The binder covered a mostly helical surface of a ParB/Sulfiredoxin domain-containing protein from Candidatus Campbellbacteria, where exposed hydrophobic side chains lay among charged residues and beside a short loop. All structures and binding outcomes described here were predicted by computer, and none was measured.

Target sequence: MNNTYRPEFIKNSGLDFNWNKSKIWELKNIPIEDISVSEIEWQLDLLFWHDGDKKYCVSPRNVLIDIEKYPKHKDRIFTADTDFPIDLMRNLEGKLEILDGLHRLCRLVIEGRKEVKVRKISRDLIPMLID

Starting minibinder, 94 residues: MSEEETYRYKVTITKPGGEKEELKDAEVEVEQLSDTILRLTFKGKDGKEKTAIGFVSNGDKSRLKAVMMQYNPKKKRMEPRSATFDLVSAELSQ

Predicted starting complex, target first:
Amino acid sequence: MNNTYRPEFIKNSGLDFNWNKSKIWELKNIPIEDISVSEIEWQLDLLFWHDGDKKYCVSPRNVLIDIEKYPKHKDRIFTADTDFPIDLMRNLEGKLEILDGLHRLCRLVIEGRKEVKVRKISRDLIPMLID
Amino acid sequence: MSEEETYRYKVTITKPGGEKEELKDAEVEVEQLSDTILRLTFKGKDGKEKTAIGFVSNGDKSRLKAVMMQYNPKKKRMEPRSATFDLVSAELSQ
Repeated sequence: MNNTYRPEFIKNSGLDFNWNKSKIWELKNIPIEDISVSEIEWQLDLLFWHDGDKKYCVSPRNVLIDIEKYPKHKDRIFTADTDFPIDLMRNLEGKLEILDGLHRLCRLVIEGRKEVKVRKISRDLIPMLID
Repeated sequence: MSEEETYRYKVTITKPGGEKEELKDAEVEVEQLSDTILRLTFKGKDGKEKTAIGFVSNGDKSRLKAVMMQYNPKKKRMEPRSATFDLVSAELSQ
């Protein structure tokens, strides 16, 4: 029996496999392109983040609209290195999900960016991204 | 296409020390950045231009929660702080 519980919305978005961030960063020859924030801003509303011991109860948009309440997320957003493109992969429904860079996206939103630099990573590369 | 409009808002700004600053009736230029994200440009009490990033649901601009970069003199750096924009209600206004 699996003792780990994850909310259904997390199982259905952004977490269909585990990946190693360092392997993502090692990928070469993935073009950097600009996309509209509108294509990926839907993820600002997903409850990916935690508030202390309460898990999966905070969305990035919750943090952005009430930044004073979330000092750890505020710090992560403020110190995010936006020189790195946001890494995306299409999910099984064909939507672009963030593999890496959600705090970077929040920083770019605060800066008023309409477009963001991304890498669209093919699902064919999943075997290269797992341990 | 981007769309810019001008609105009158009561603006409440949380300063780095936690105190609130209120502008009772500010002229705010609103630019749509995305379906849910707005750039809000207005003049502060010091007469200087300020910019905030506001968030809208279902196109409702009557009350906006926003984030605004402000200088923290103790830390000697900019930091994001909360702001709110409440559409000015004038009785008999049309």

At the start, the binder's strands laid Ile37, Ile53, Phe55 and Val67 against a patch formed by target Leu64, Ile65, Val109 and Ile110. Binder Ser34 and Thr36 hydrogen-bonded to target Glu41, while binder Pro80 rested on target Ile67, Lys74 and Phe78. Every swap was made in the binder, and each variant was built on the current lead, initially this starting design.

The Gln32→Leu/Leu33→Val/Ala66→Gln/Glu79→Leu variant was predicted to bind far less tightly than the current lead, and it could not be placed reliably on the target. Of these binder residues, only Leu33 had made substantial contact, with target Gly112 and Lys114. Valine may have been too short there, though the other swaps could also have been responsible.

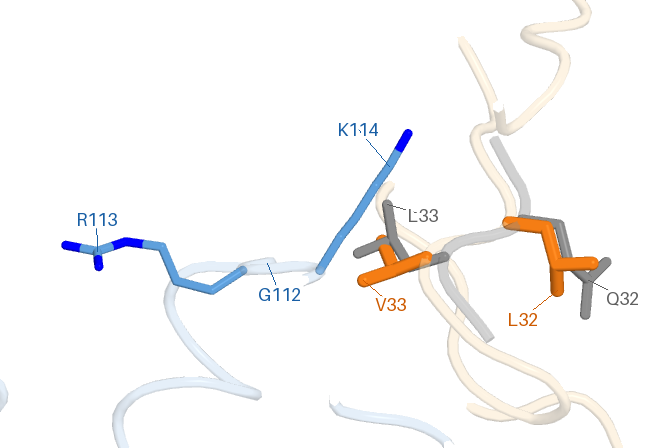
Leu33→Val and Gln32→Leu beside target Gly112, Arg113 and Lys114, with old side chains gray, new ones orange and target residues blue. Throughout, dashed lines are the polar contacts of just the one model drawn; the text goes by what most predictions agree on, which may be fewer bonds.

Relative to the current lead, Ser34→Leu/Arg39→Tyr probably bound worse, according to the model. Binder Leu34 lay against target Val37, Ser38 and Glu41 but gave up serine's hydrogen bond to Glu41. Binder Tyr39 lost arginine's hydrogen bond to the backbone of target Gly112. The added packing apparently did not make up for the losses.

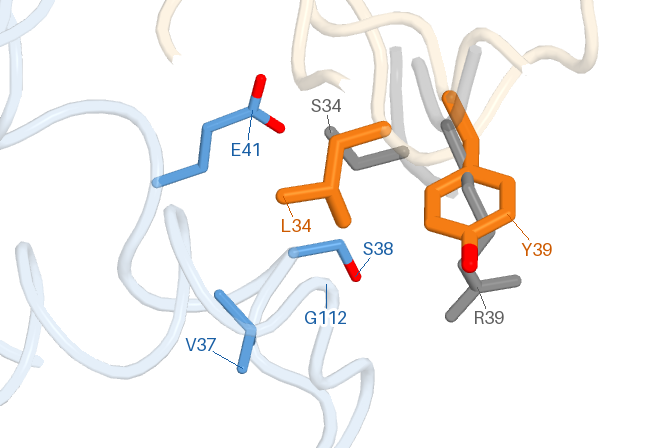
Ser34→Leu and Arg39→Tyr with target Val37, Ser38, Glu41 and Gly112.

Phe55→Tyr/Lys65→Pro/Arg77→Lys/Glu79→Asp was computed to be an affinity-reducing change. The first three positions kept their partners, and binder Asp79 gained a salt bridge to target Lys74, although binder Ser82 stopped packing against target Glu68. These contacts explained little. Proline lacks a backbone amide hydrogen and may have disturbed the binder strand at position 65.

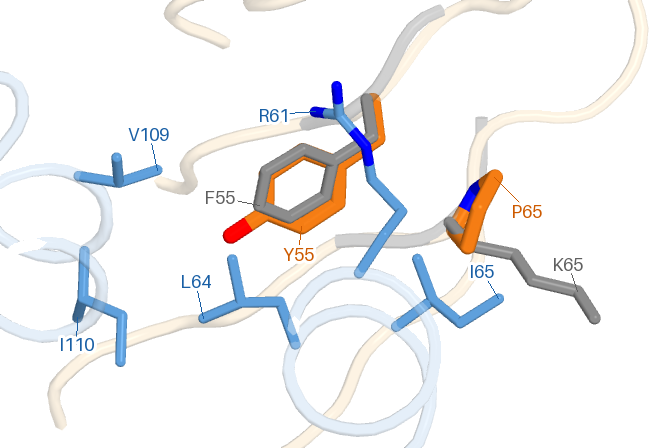
Phe55→Tyr and Lys65→Pro with target Leu64, Ile65 and Val109.

Our model suggested that Phe55→Gln/Met69→Phe severely hindered recognition of the target. No dependable binding arrangement emerged. Binder Phe55 had covered target Leu64, Ile65 and Val109, and binder Met69 had touched target Phe78 and Ile110. Polar glutamine plausibly suited the hydrophobic patch poorly, but its effect could not be separated from that of the rigid ring at 69.

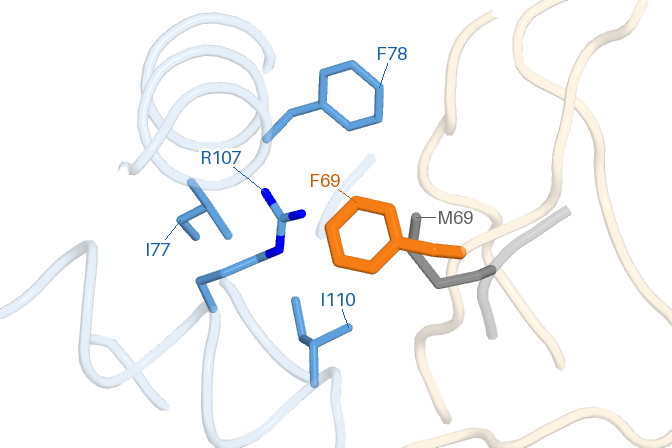
Met69→Phe near target Ile77, Phe78, Arg107 and Ile110.

The Lys24→Asp/Arg77→Trp/Pro80→Phe variant was expected to bind more tightly, and it became the current lead. Binder Phe80 kept proline's partners and also reached target Ile77 and Ile110. Binder Asp24 and Trp77 made no lasting contact, and binder Arg81 and Ser82 lost polar bonds to target Glu68. Burial of more hydrophobic surface by the ring was the likeliest explanation, though that swap was not tested alone.

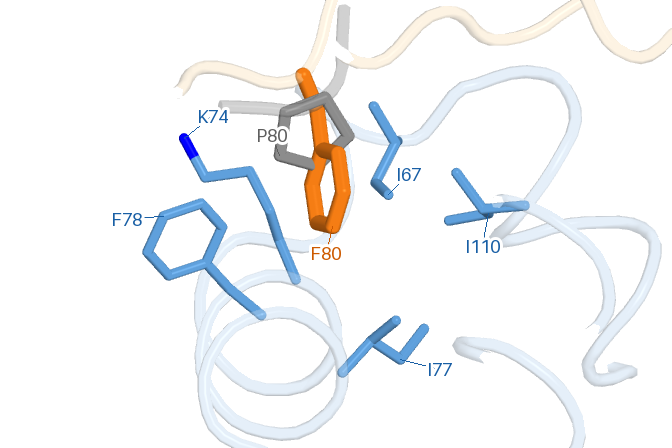
Pro80→Phe among target Ile67, Lys74, Ile77, Phe78 and Ile110.

Compared with this lead, Leu33→Ile/Met78→Phe was predicted to bind about the same and was not kept. Binder Ile33 still lay against target Gly112 and Lys114, and the new phenylalanine met target Phe78 as methionine had. Both positions seemed to tolerate these hydrophobic replacements.

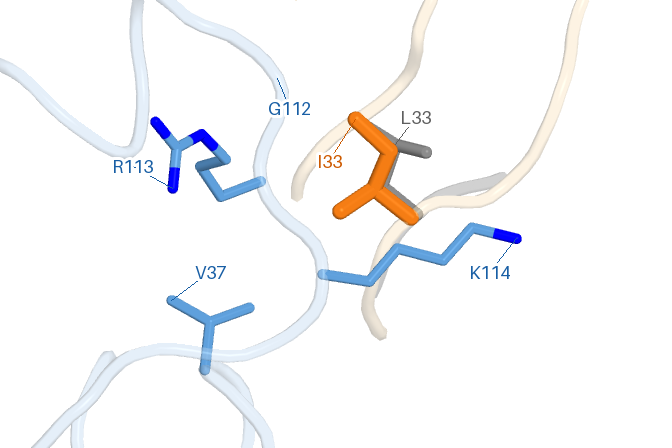
Leu33→Ile with target Val37, Gly112, Arg113 and Lys114.

In the modelled complex, Leu33→Met/Val67→Ala/Met78→Arg was a strongly affinity-reducing change. All three positions kept their partners, and binder Met33 added target Arg113, so the contacts offered no clear cause. Alanine at binder position 67 may have covered target Ile110 less fully than valine, leaving a gap in the hydrophobic center.

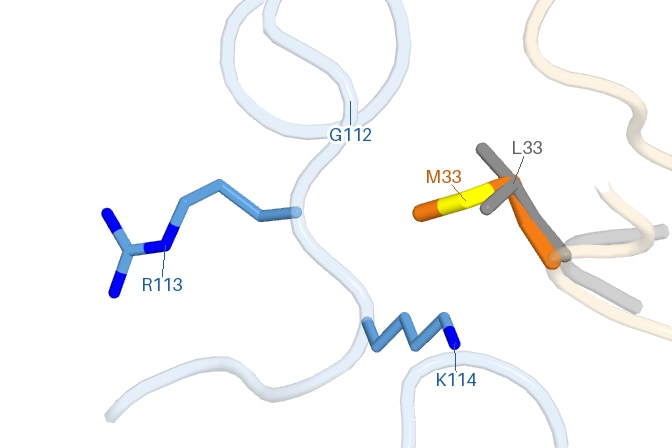
Leu33→Met beside target Gly112, Arg113 and Lys114.

The model indicated that Glu31→Asn/Phe55→Ile greatly impaired recognition, leaving the binder's placement uncertain. Neutral asparagine could not reproduce the salt bridge from binder Glu31 to target Lys114. Isoleucine, though hydrophobic, perhaps lacked the breadth of the ring that had spanned target Arg61, Leu64, Ile65 and Val109. Either loss could have dominated.

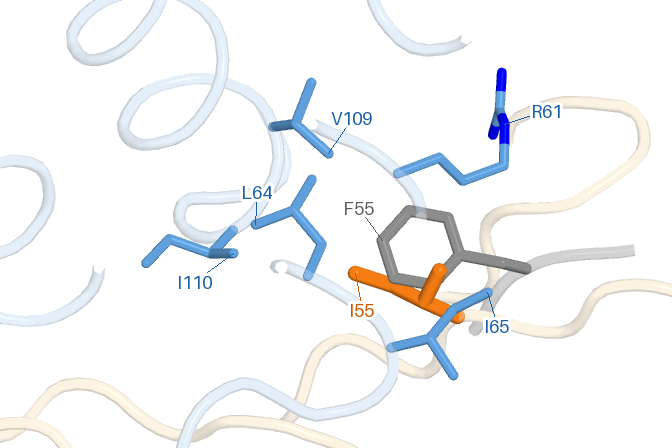
Phe55→Ile with target Arg61, Leu64, Ile65 and Val109.

The Glu31→Gln/Thr36→Tyr/Ile53→Leu/Lys65→Ile variant was predicted to bind much less tightly than the current lead, and it yielded no trustworthy complex. It removed both the charge that paired with target Lys114 and the threonine that hydrogen-bonded to target Glu41 and Arg61. It also reshaped the side chains over target Ile65, Val109 and Ile110, so no single cause stood out.

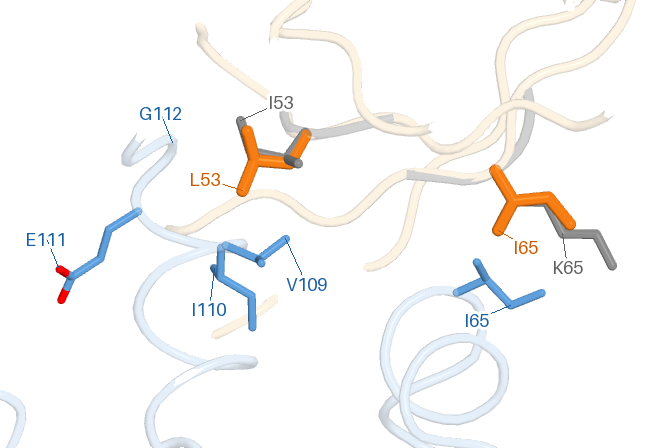
Ile53→Leu and Lys65→Ile, overlaid on the earlier design's pose, with target Ile65, Val109, Ile110 and Gly112.

Relative to the current lead, Pro16→Tyr/Leu33→Tyr/Ile53→Val/Phe80→Val probably bound far worse, by the model's estimate. Binder Val80 reached only target Ile67, and binder Val53 lost target Gly112. Binder Tyr33 gained a hydrogen bond to the backbone of target Arg113, but binder Thr36 lost its bond to target Glu41, and binder Tyr16 found no stable partner. Shrinking two hydrophobic side chains seemed the main cost.

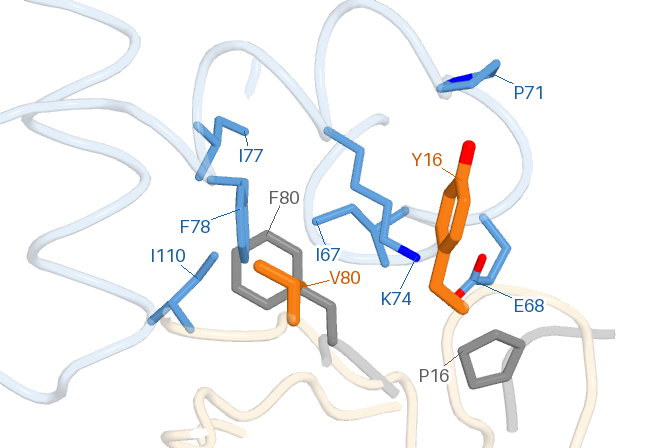
Phe80→Val and Pro16→Tyr with target Ile67, Glu68, Lys74, Ile77, Phe78 and Ile110.

Ser34→Ala/Met78→Asp was computed to be affinity-enhancing, and both swaps entered the current lead. Binder Ala34 traded serine's hydrogen bond for packing against target Val37, while the backbones of binder Asp35 and Thr36 formed hydrogen bonds to target Glu41. The small methyl group may have let that loop settle around the carboxylate. Binder Asp78 still touched target Phe78, and its share of the gain was unresolved.

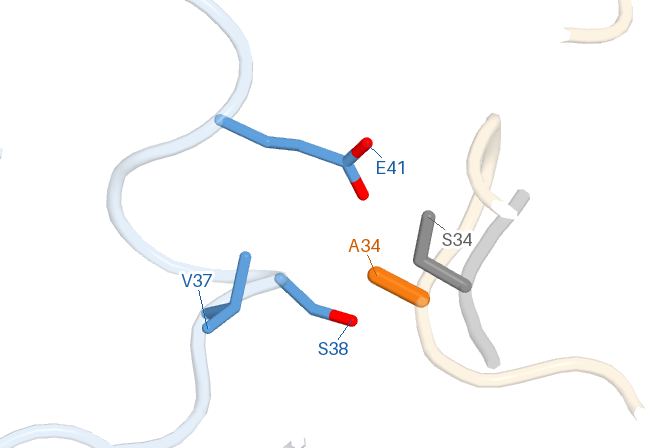
Ser34→Ala beside target Val37, Ser38 and Glu41.

Our model suggested that Ser57→Asp/Gln70→Leu left recognition essentially unaffected, and the lead stayed as it was. Neither binder position had a consistent target contact before or after, which fitted the neutral result.

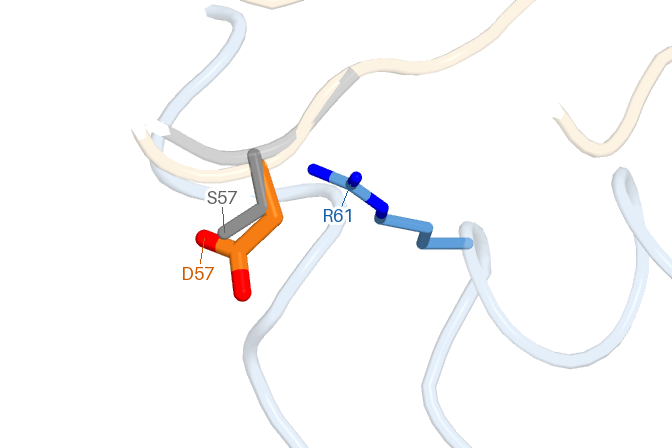
Ser57→Asp with target Arg61.

The Asp35→Pro/Ile53→Val/Met69→Phe variant was expected to bind far less tightly than the current lead. Binder Pro35 removed a negative charge near target Glu41, but proline could not donate the backbone hydrogen bond to it. Binder Ala34 also lost target Val37, and binder Val53 again lost target Gly112. Packing of binder Phe69 against target Ile110 and Glu111 apparently did not compensate.

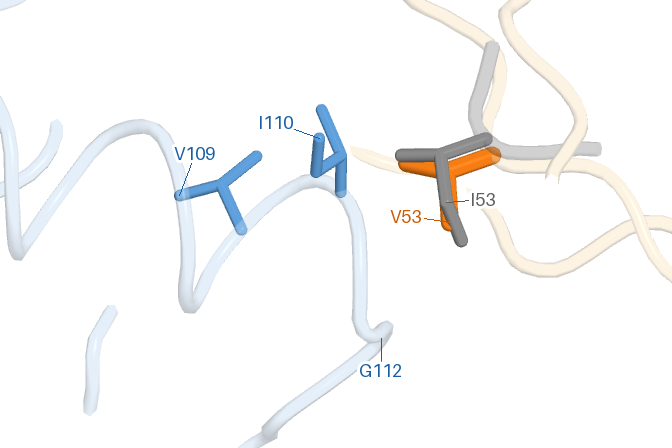
Ile53→Val with target Val109, Ile110 and Gly112.

Against the current lead, Glu3→Lys/Thr6→Ile/Thr14→Asn/Gln70→Leu was predicted to bind better, and all four swaps were carried forward. Only binder Asn14 even grazed the target, at Glu68. Elsewhere, binder Arg81 regained its salt bridge to that glutamate, and binder Phe80 added packing against target Arg107. The benefit was therefore probably indirect, perhaps arising from a small adjustment of the sheet.

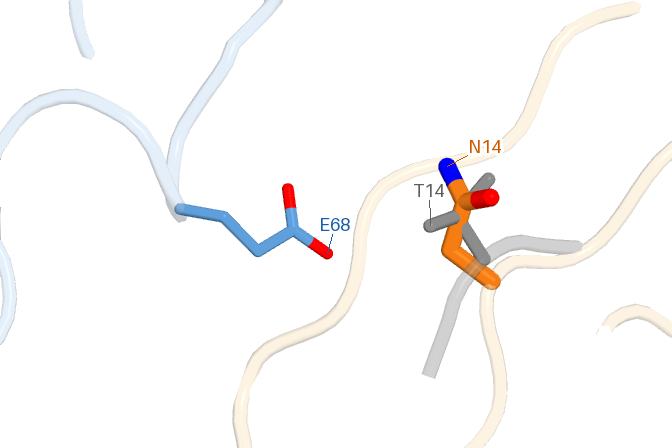
Thr14→Asn near target Glu68.

For the modelled complex, Ala34→Ser/Thr36→Asn/Phe80→Pro was a large affinity-reducing change. Binder Pro80 no longer reached target Ile77, Arg107 or Ile110. Binder Asn36 kept the backbone bond to target Glu41 but lost threonine's side-chain bonds to target Glu41 and Arg61. Binder Ser34 bonded to Glu41 again as binder Asp35 let go. Losses in both regions probably contributed.

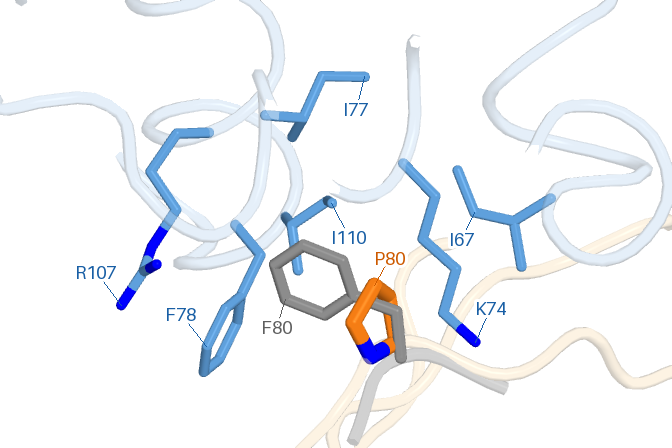
Phe80→Pro among target Ile67, Lys74, Ile77, Phe78, Arg107 and Ile110.

The model suggested that Glu31→Tyr/Thr36→Glu/Arg39→Glu/Phe80→Tyr sharply hindered recognition. With no reliable complex, the old contacts were the only guide. The swaps removed the partners of target Lys114 and the Gly112 backbone, and binder Glu36 may have repelled target Glu41. The hydroxyl of binder Tyr80 might also have fitted poorly in a largely hydrophobic site.

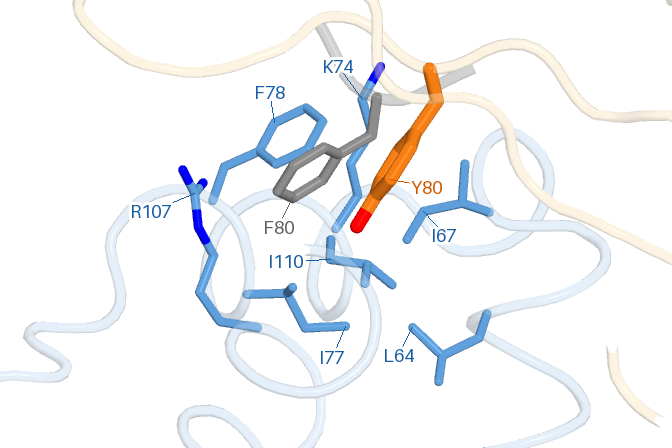
Phe80→Tyr with target Leu64, Ile67, Ile77, Phe78 and Ile110.

The Ala34→Arg/Lys65→Met/Asp78→Asn variant was predicted to bind much more weakly than the current lead, and its position on the target was unresolved. Arginine may have been too bulky where alanine had met target Val37. Binder Lys65 had lain against target Ile65 and binder Asp78 had only brushed target Phe78, but neither swap could be excluded as a cause.

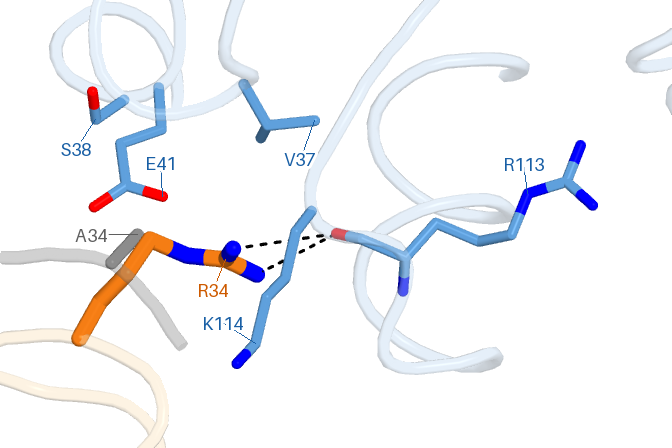
Ala34→Arg with target Val37, Ser38, Glu41, Arg113 and Lys114.

Relative to the current lead, Leu33→Met/Lys65→Glu/Met69→Gln/Arg81→Glu was modelled as binding far worse. Binder Glu81 lost arginine's salt bridge to target Glu68, and the binder shifted, with its Phe80 leaving target Lys74 and Ile77. Binder Met33 and Gln69 made new contacts around target Gly112. Repulsion between the added glutamates and target Glu68 may have encouraged the shift.

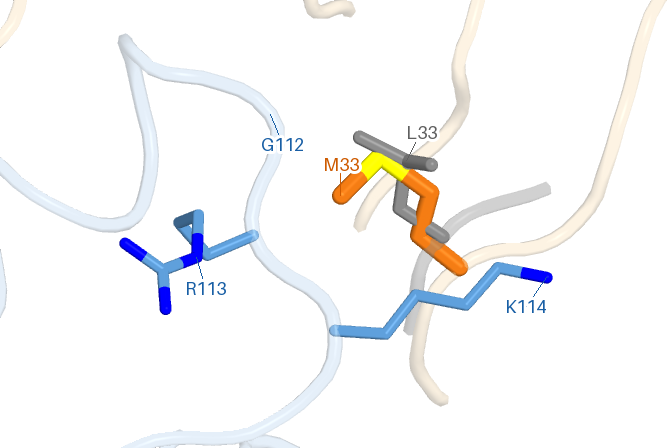
Leu33→Met with target Gly112, Arg113 and Lys114.

The best design overall was the lead established by Glu3→Lys/Thr6→Ile/Thr14→Asn/Gln70→Leu, which also carried Lys24→Asp/Arg77→Trp/Pro80→Phe and Ser34→Ala/Met78→Asp. It was predicted to bind far better than the starting design, and its interface was modelled with confidence.

Final sequence: MSKEEIYRYKVTINKPGGEKEELDDAEVEVEQLADTILRLTFKGKDGKEKTAIGFVSNGDKSRLKAVMMLYNPKKKWDEFRSATFDLVSAELSQ

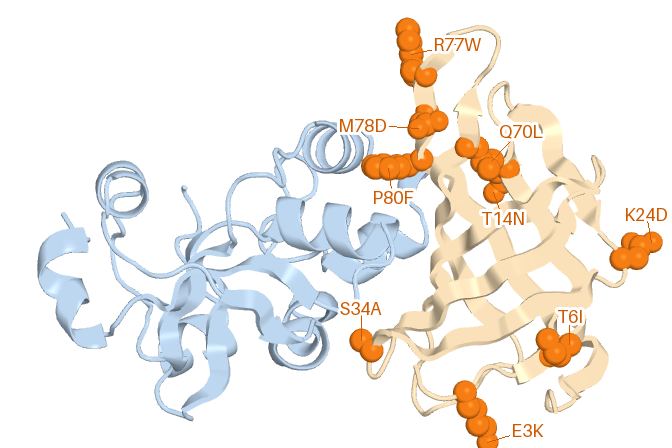
The whole final complex, with the target pale blue, the binder pale orange and side chains that differ from the start as orange spheres.

The predictions favored a well-filled hydrophobic center. This meant phenylalanine at binder position 80, against target Ile67, Ile77, Phe78 and Ile110, and another at 55, over target Leu64, Ile65 and Val109. Branched aliphatic side chains at binder positions 37, 53 and 67 covered target Val109 and Ile110, and leucine or isoleucine at 33 suited the loop at target Gly112.

Around that center, they favored a small alanine at binder position 34, a free backbone amide at 35 for target Glu41, and threonine at 36 for target Glu41 and Arg61. Binder Glu31 and Arg81 supplied opposite charges for target Lys114 and Glu68, and binder Arg39 bonded to the target backbone. Because swaps always came in groups, these preferences remained inferences. The designs that the predictions disfavored included those that shrank the central side chains or made them polar, put proline at binder position 35 or 65, added bulk at 34, replaced Thr36, or gave up the salt bridges at the rim.